# Swapping side chains in an antibody against an HNH endonuclease

The target was an HNH endonuclease from Bacillota, or possibly one domain of it: MENPLHGETTEYNDNRVSLYVGQNGKCSITGEQLQISNMETHHKVSRKDGGKDEYKNLTLIILDIHKLIHAVTEEVVQKYMNKVRKFIDAKNLIKLNKLRNLVGNCELYID

The starting binder was an antibody Fv: VH: EVQLVESGGGLVRPGRSLRLSCTVSGFTFSKYGMSWVRQAPGKGLEWISFIANKANNYTKEYAASVKGRFTISRDDSKNIAYLQMNSLKTEDTAVYYCTRAQYYEDDGRIHITFFVWGQGTTVTVSS VL: DIQMTQSPSSLSASVGDRVTITCRTSQDIRIYLAWYQQKPGKAPKLLIFDTDLPNTGVPSRFSGSGSGTVFTLTISSLQPEDFAAYYCQQAYDVPATFGQGTRLEIK

Structure prediction before any mutation:
């Protein structure tokens, strides 16, 4: 009786391993090394919006980027952008903003 | 300049109903989730309800202590959040705060932090 | 539900002292811990979110640390305005839950 929901879990875990290898163990936005303590598996389209666990809908990122994808308040954005600022050039900002748009958040800008 | 102002508190008898309002200003209300947190006299803080914004389908959450008796709602056109409190009990006596929440769902979990608080409105449920 | 236990429940301290308040959680909440200050008759005020990030306008003497199940709030040099109640809150999942509070009083 658990299978349909649990099959989702199996696909999720298999795709996490594949993403780690495909990303060379690095955050897809900043290029920083992923560690057990800071790694997040992010759904590009959220599960509540119909997103699934397929490879193309998942990406591996560091926690700080995960927080920036979801941040709405200026206070949270400022704190987390300051933490990753040196890794966010124009190209990486575009990538970050694409992920933000998919979760319904406004784009961020760098001064 | 961000303001949350609660109203509608008062003295009511057990079993009765009361509706609290939270009027907001100084920010784009429709972009934020809202929550209610209460504090019984001399006691600590208890989260009781949350409502997401429209982009998150106005998803609602309740603490077990109030589920089925309280209903959270919002009117984005009026910049007001509401808490309808039915079947009030003496243990519902508290100061009720509305809060603006930073909210998101991740990996089946809902993360909530309370960044802005109103001044509170007092509800006393007594026979 | 995730239970939160603060220690101590109260303490007395003098202006200029360094104090530490501890929050323990019944399960791993990673970094999702917030600290609030509440003065008598006032609403709570967010001090620290995500374990160690100060909210805007919070003095630098307030700092947070920890991870997993044990977290601390440190006030490095108490000021007269810091005598208040302090609450931790886990922001990991609903129902959001608070510690029972710590009352910091003037000695």

Binder residues carry the prefix H: for the heavy chain or L: for the light chain, and target residues have none. Numbering is sequential along each chain. Every structure and binding effect described here was computed, and none was measured.

The site centred on a largely helical stretch from L63 to Y80. CDR-H3 lay against H66, K67, H70, V76 and the A71–T73 loop, while the light chain covered L63, K67, V76, K79 and Y80. Further contacts reached E40 on a strand and R47 and K48 in a loop.

## Trial 1: H:R100L, H:Y104L and H:F115H

With H:R100L, H:Y104L and H:F115H, all in CDR-H3, the antibody was a far poorer predicted binder. H:Y104 had hydrogen-bonded to K67 and packed against H70, H:F115 had rested on V76, and H:R100 had only grazed E75.

The variant had no reliable pose, so its contacts could not be read. Leucine lacks tyrosine's flat ring and hydroxyl, and histidine is a more polar partner for valine than phenylalanine is, but no single swap could be blamed. The starting design stayed.

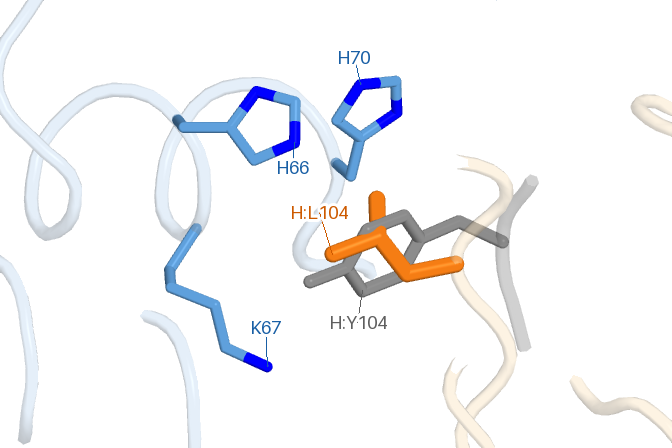
H:Y104L beside target H66, K67 and H70, with the old side chain in gray, the new one in orange and target residues in blue. Each close-up shows one of several predicted models, with close polar atoms joined by dashes; the description keeps to bonds found in a majority of the models.

## Trial 2: H:F115Y

On its own, H:F115Y was predicted to be damaging. Phenylalanine had made a nonpolar contact with V76, and the tyrosine variant could not be placed with confidence. The added hydroxyl may have been hard to accommodate near this hydrophobic spot, so H:F115 was kept.

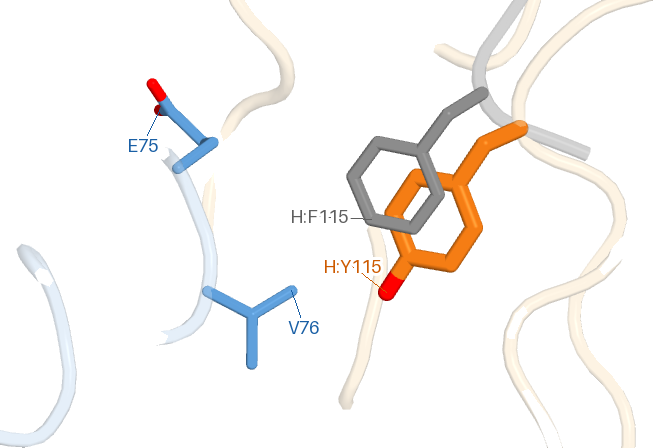
H:F115Y with target E75 and V76.

## Trial 3: L:Y32E

The modelled interaction got stronger with L:Y32E in CDR-L1. Tyrosine had only brushed L63 and K67, whereas glutamate packed against K67 and formed a salt bridge with it.

Lysine offers both a hydrocarbon stem and a positive tip, and glutamate could use both. Replacing an underused ring with a complementary charge probably explained the gain, and this variant became the best design so far.

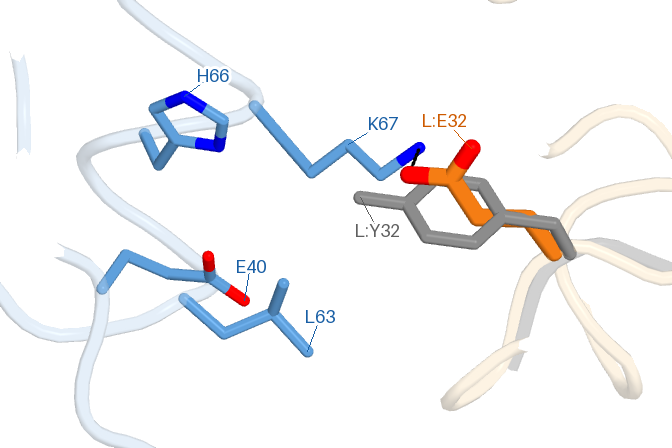
L:Y32E among target E40, L63, H66 and K67.

## Trial 4: H:Y32F, L:D50Q and L:P54Y

Combining H:Y32F, L:D50Q and L:P54Y gave a design that was greatly inferior by the score. In CDR-H1, H:Y32 had packed on T73. In CDR-L2, L:D50 had formed a salt bridge with K67 while hydrogen-bonding to and packing against Y80, and the backbone of L:P54 had hydrogen-bonded to K79.

No trustworthy pose emerged. Neutral glutamine cannot form aspartate's salt bridge, which made L:D50Q a plausible culprit, though it was not tested alone. All three swaps were discarded.

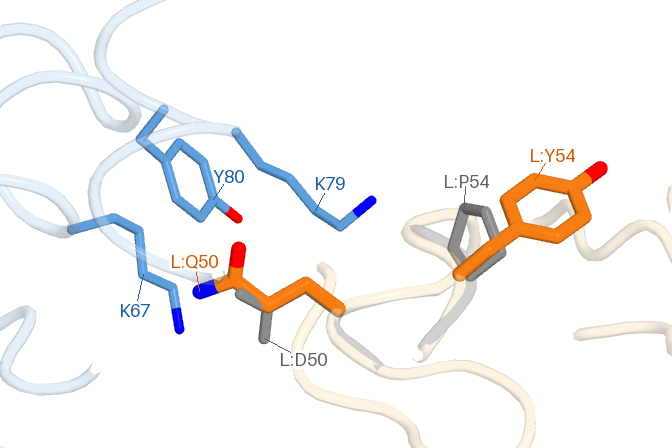
L:D50Q and L:P54Y, laid onto the earlier design's pose, with target K67, K79 and Y80.

## Trial 5: H:Y104F

H:Y104F was predicted to be tolerated, with essentially no change. In the best design so far, the tyrosine packed on H70 without its earlier hydrogen bond to K67, and phenylalanine packed there too. This suggested that the hydroxyl was dispensable as long as the ring remained. With nothing gained, tyrosine stayed.

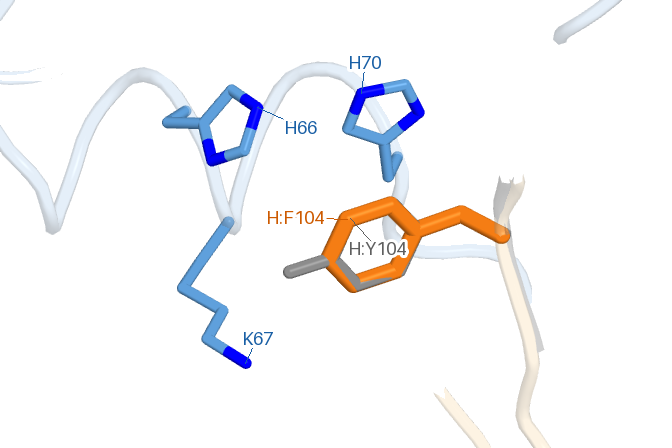
H:Y104F next to target H66, K67 and H70.

## Trial 6: H:Y104V, L:I31M and L:P54I

The swaps H:Y104V, L:I31M and L:P54I together weakened the modelled interaction. Each position kept its partner: H:V104 packed on H70, L:M31 on L63, and the backbone of L:I54 still bonded to K79. Elsewhere, L:E32 stopped packing against K67.

Valine offers a histidine ring less surface than tyrosine does, so the same contact may have been worth less. The cost could also have come from the light chain, and the set was dropped.

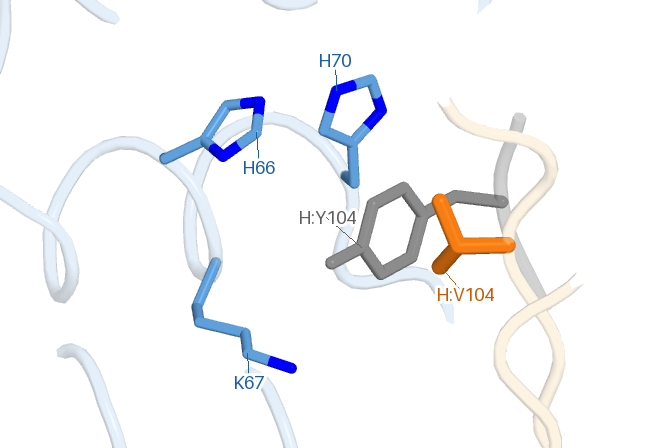
H:Y104V near target H66, K67 and H70.

## Trial 7: H:Y104H, L:R30A and L:E32Y

A variant carrying H:Y104H, L:R30A and L:E32Y was a much poorer predicted binder. Beforehand, H:Y104 had packed on H70, and CDR-L1 had held salt bridges from L:R30 to E40 and from L:E32 to K67.

The new pose was too uncertain to interpret, but neither alanine nor tyrosine could supply those charges. Trial 3 had already favored glutamate over tyrosine at L:32, while the effects of the other two swaps remained unresolved. None was retained.

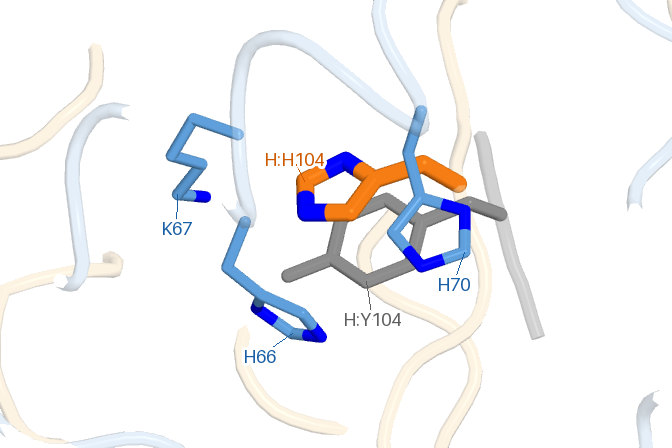
H:Y104H, laid onto the earlier design's pose, with target H66, K67 and H70.

## Trial 8: H:Y104V, H:D106E and L:T56Y

Taken together, H:Y104V, H:D106E and L:T56Y were predicted to be damaging. H:D106 had hydrogen-bonded to H66, and the longer glutamate bonded to both H66 and H70 and packed on H66. Valine still met H70, and L:Y56, like the threonine before it, scarcely reached E75.

The added contacts did not rescue the design. As in trial 6, valine had replaced the ring at H:104 and L:E32 had lost its packing on K67, so either could have contributed. The best design so far was unchanged.

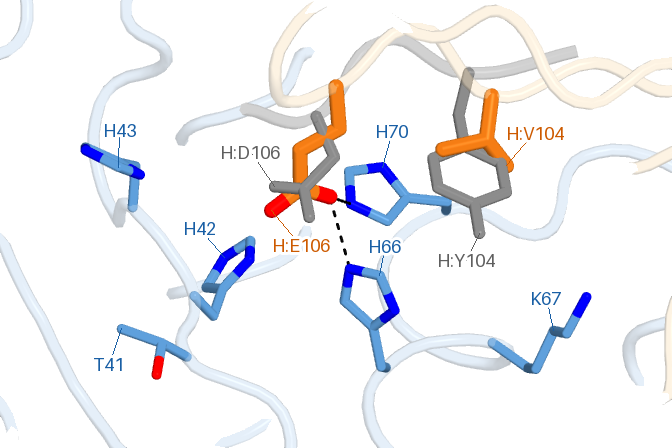
H:D106E and H:Y104V with target T41, H42, H43, H66, K67 and H70.

## Trial 9: H:Q102D, H:D107E and L:P54L

H:Q102D, H:D107E and L:P54L yielded a better predicted binder. H:102 traded a hydrogen bond to the backbone of H70 for one to T73. H:D107 had by now only skimmed H43 and R47, whereas glutamate hydrogen-bonded to H43 and formed a salt bridge with R47, despite approaching the like-charged E8. L:L54 kept the backbone bond to K79, and H:D106 gained packing on H70.

Glutamate's extra methylene may have brought the charge within reach of its partners, although the credit could not be divided. All three swaps were carried forward.

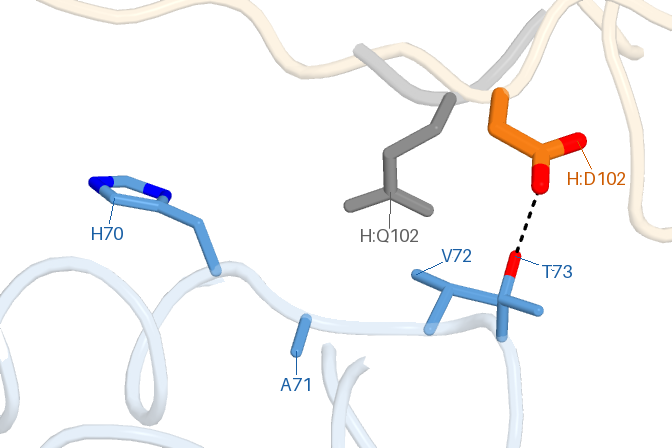
H:Q102D beside target H70, A71, V72 and T73.

## Trial 10: H:Y32S

The swap H:Y32S left the modelled interaction about as strong as before. Tyrosine was only glancing against T73 in this design, and serine made no lasting contact with the target. A marginal contact apparently cost little to remove, but there was no benefit either, and H:Y32 remained.

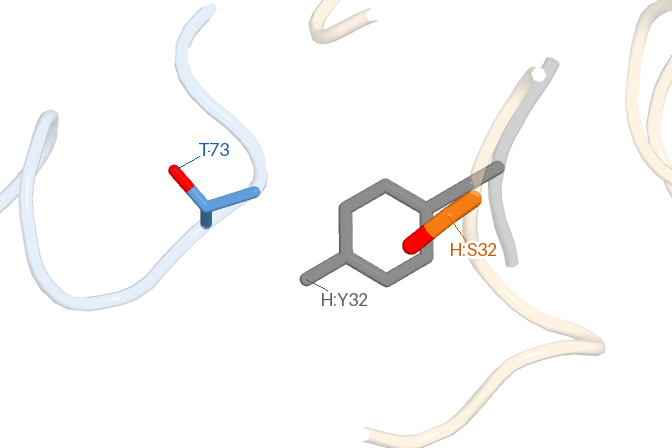
H:Y32S and target T73.

## Trial 11: H:D102H, H:R109Y and L:N55R

The trio H:D102H, H:R109Y and L:N55R was predicted to be advantageous. Where H:D102 had hydrogen-bonded to T73, histidine bonded to the backbone of V72 and packed against V72, T73 and V76. L:N55 had hardly touched E75, but arginine lay against it and formed a salt bridge. Neither residue at H:109 had a steady target contact. Elsewhere, H:Y32 regained packing on T73 and L:E32 lost its packing on K67.

Histidine's ring can make a hydrogen bond while covering nonpolar surface, and arginine offers a glutamate both reach and opposite charge. Either or both could have driven the gain, and the whole set entered the best design so far.

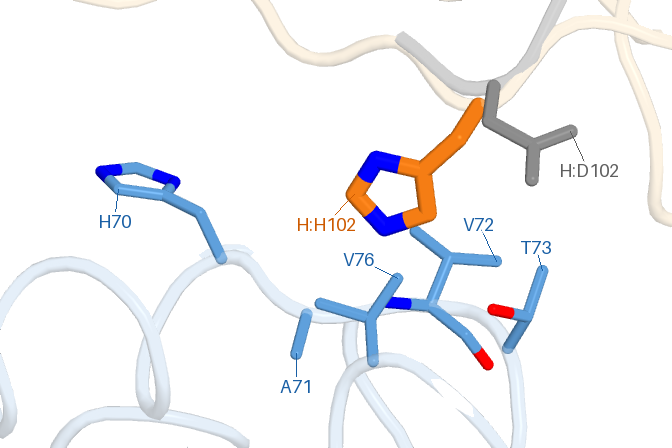
H:D102H among target H70, A71, V72, T73 and V76.

## Trial 12: H:F115Y

Tried in this newer background, H:F115Y produced a poorer predicted binder. This time the pose was readable, and tyrosine packed on V76 just as phenylalanine had, so the contacts did not explain the loss. A hydroxyl that shed water without finding a partner would fit both this result and trial 2. Phenylalanine stayed.

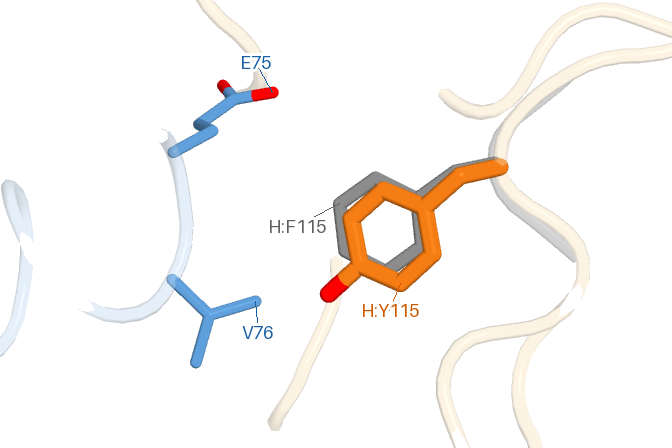
H:F115Y alongside target E75 and V76.

## Trial 13: H:H102Q, H:E107G and H:Y109R

The modelled interaction got weaker with H:H102Q, H:E107G and H:Y109R. Glutamine hydrogen-bonded to the backbones of V72 and T73 but lacked histidine's packing. H:E107 had bonded to H43, paired with R47 and met H6 through packing and a backbone hydrogen bond, and glycine kept none of this. H:109 still had no steady partner. L:E32 recovered its packing on K67, while H:D106 lost its packing on H70.

The losses at H:102 and H:107 were both plausible causes, and the swaps were rejected.

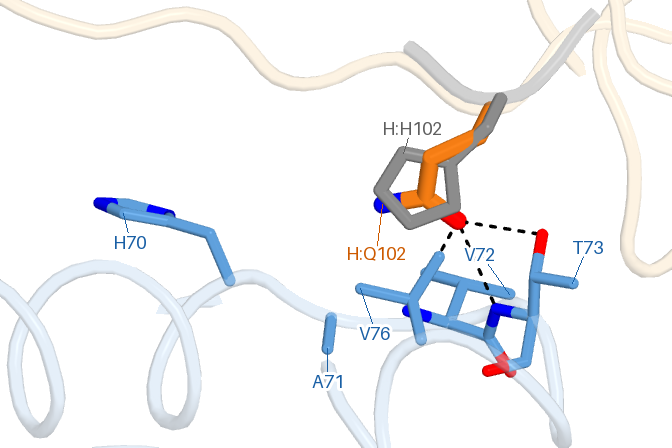
H:H102Q with target H70, A71, V72, T73 and V76.

## Trial 14: H:Y32N, H:H102Q and L:R55N

With H:Y32N, H:H102Q and L:R55N, the design was inferior by the score. H:N32 only brushed V72 and T73, where tyrosine had packed on T73. H:Q102 bonded to the backbones of V72 and T73 and touched V76, but no longer packed on the loop. L:N55 gave up arginine's packing and salt bridge with E75.

L:T56 also lost its hydrogen bonds to E75, and H:D106 its packing on H70. H:R100 picked up a salt bridge with E75, which apparently could not offset these losses. The variant was set aside.

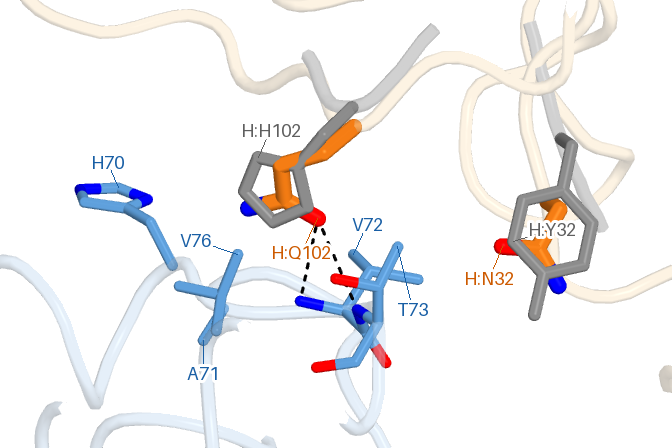
H:H102Q and H:Y32N near target H70, A71, V72, T73 and V76.

## What the predictions favor

The best design overall came from trial 11: VH: EVQLVESGGGLVRPGRSLRLSCTVSGFTFSKYGMSWVRQAPGKGLEWISFIANKANNYTKEYAASVKGRFTISRDDSKNIAYLQMNSLKTEDTAVYYCTRAHYYEDEGYIHITFFVWGQGTTVTVSS VL: DIQMTQSPSSLSASVGDRVTITCRTSQDIRIELAWYQQKPGKAPKLLIFDTDLLRTGVPSRFSGSGSGTVFTLTISSLQPEDFAAYYCQQAYDVPATFGQGTRLEIK

It differed from the start by H:Q102H, H:D107E, H:R109Y, L:Y32E, L:P54L and L:N55R. It was a far better predicted binder, with a confidently modelled interface.

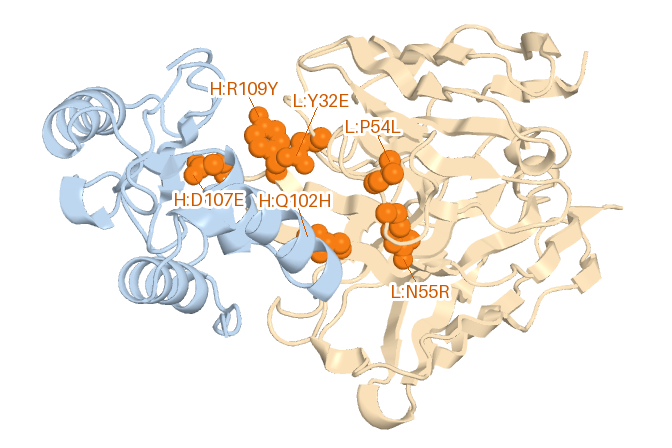
The whole final complex, with the target in pale blue, the binder in pale orange and the side chains that differ from the start as orange spheres.

The predictions favored opposite charges within reach of the target's charged residues: L:E32 and L:D50 at K67, L:R30 at E40, L:R55 at E75 and H:E107 at R47. Among these, only L:E32 was isolated as an improvement.

They also favored rings along the H70–V76 stretch: histidine at H:102, tyrosine or phenylalanine at H:104, and phenylalanine at H:115. Nonpolar L:I31, L:F49 and L:L53 covered L63, V76, K79 and Y80, with hydrogen bonds from H:N56 to K48, H:D106 to H66 and L:T56 to E75 completing the interface. L:54 bonded through its backbone, H:109 had no steady contact, and H:32 accepted serine when tested alone.

The clearest swap to avoid was H:F115Y. On the weaker evidence of combined swaps, the predictions also argued against aliphatic residues at H:104, a return to glutamine at H:102, and removing any of the paired charges.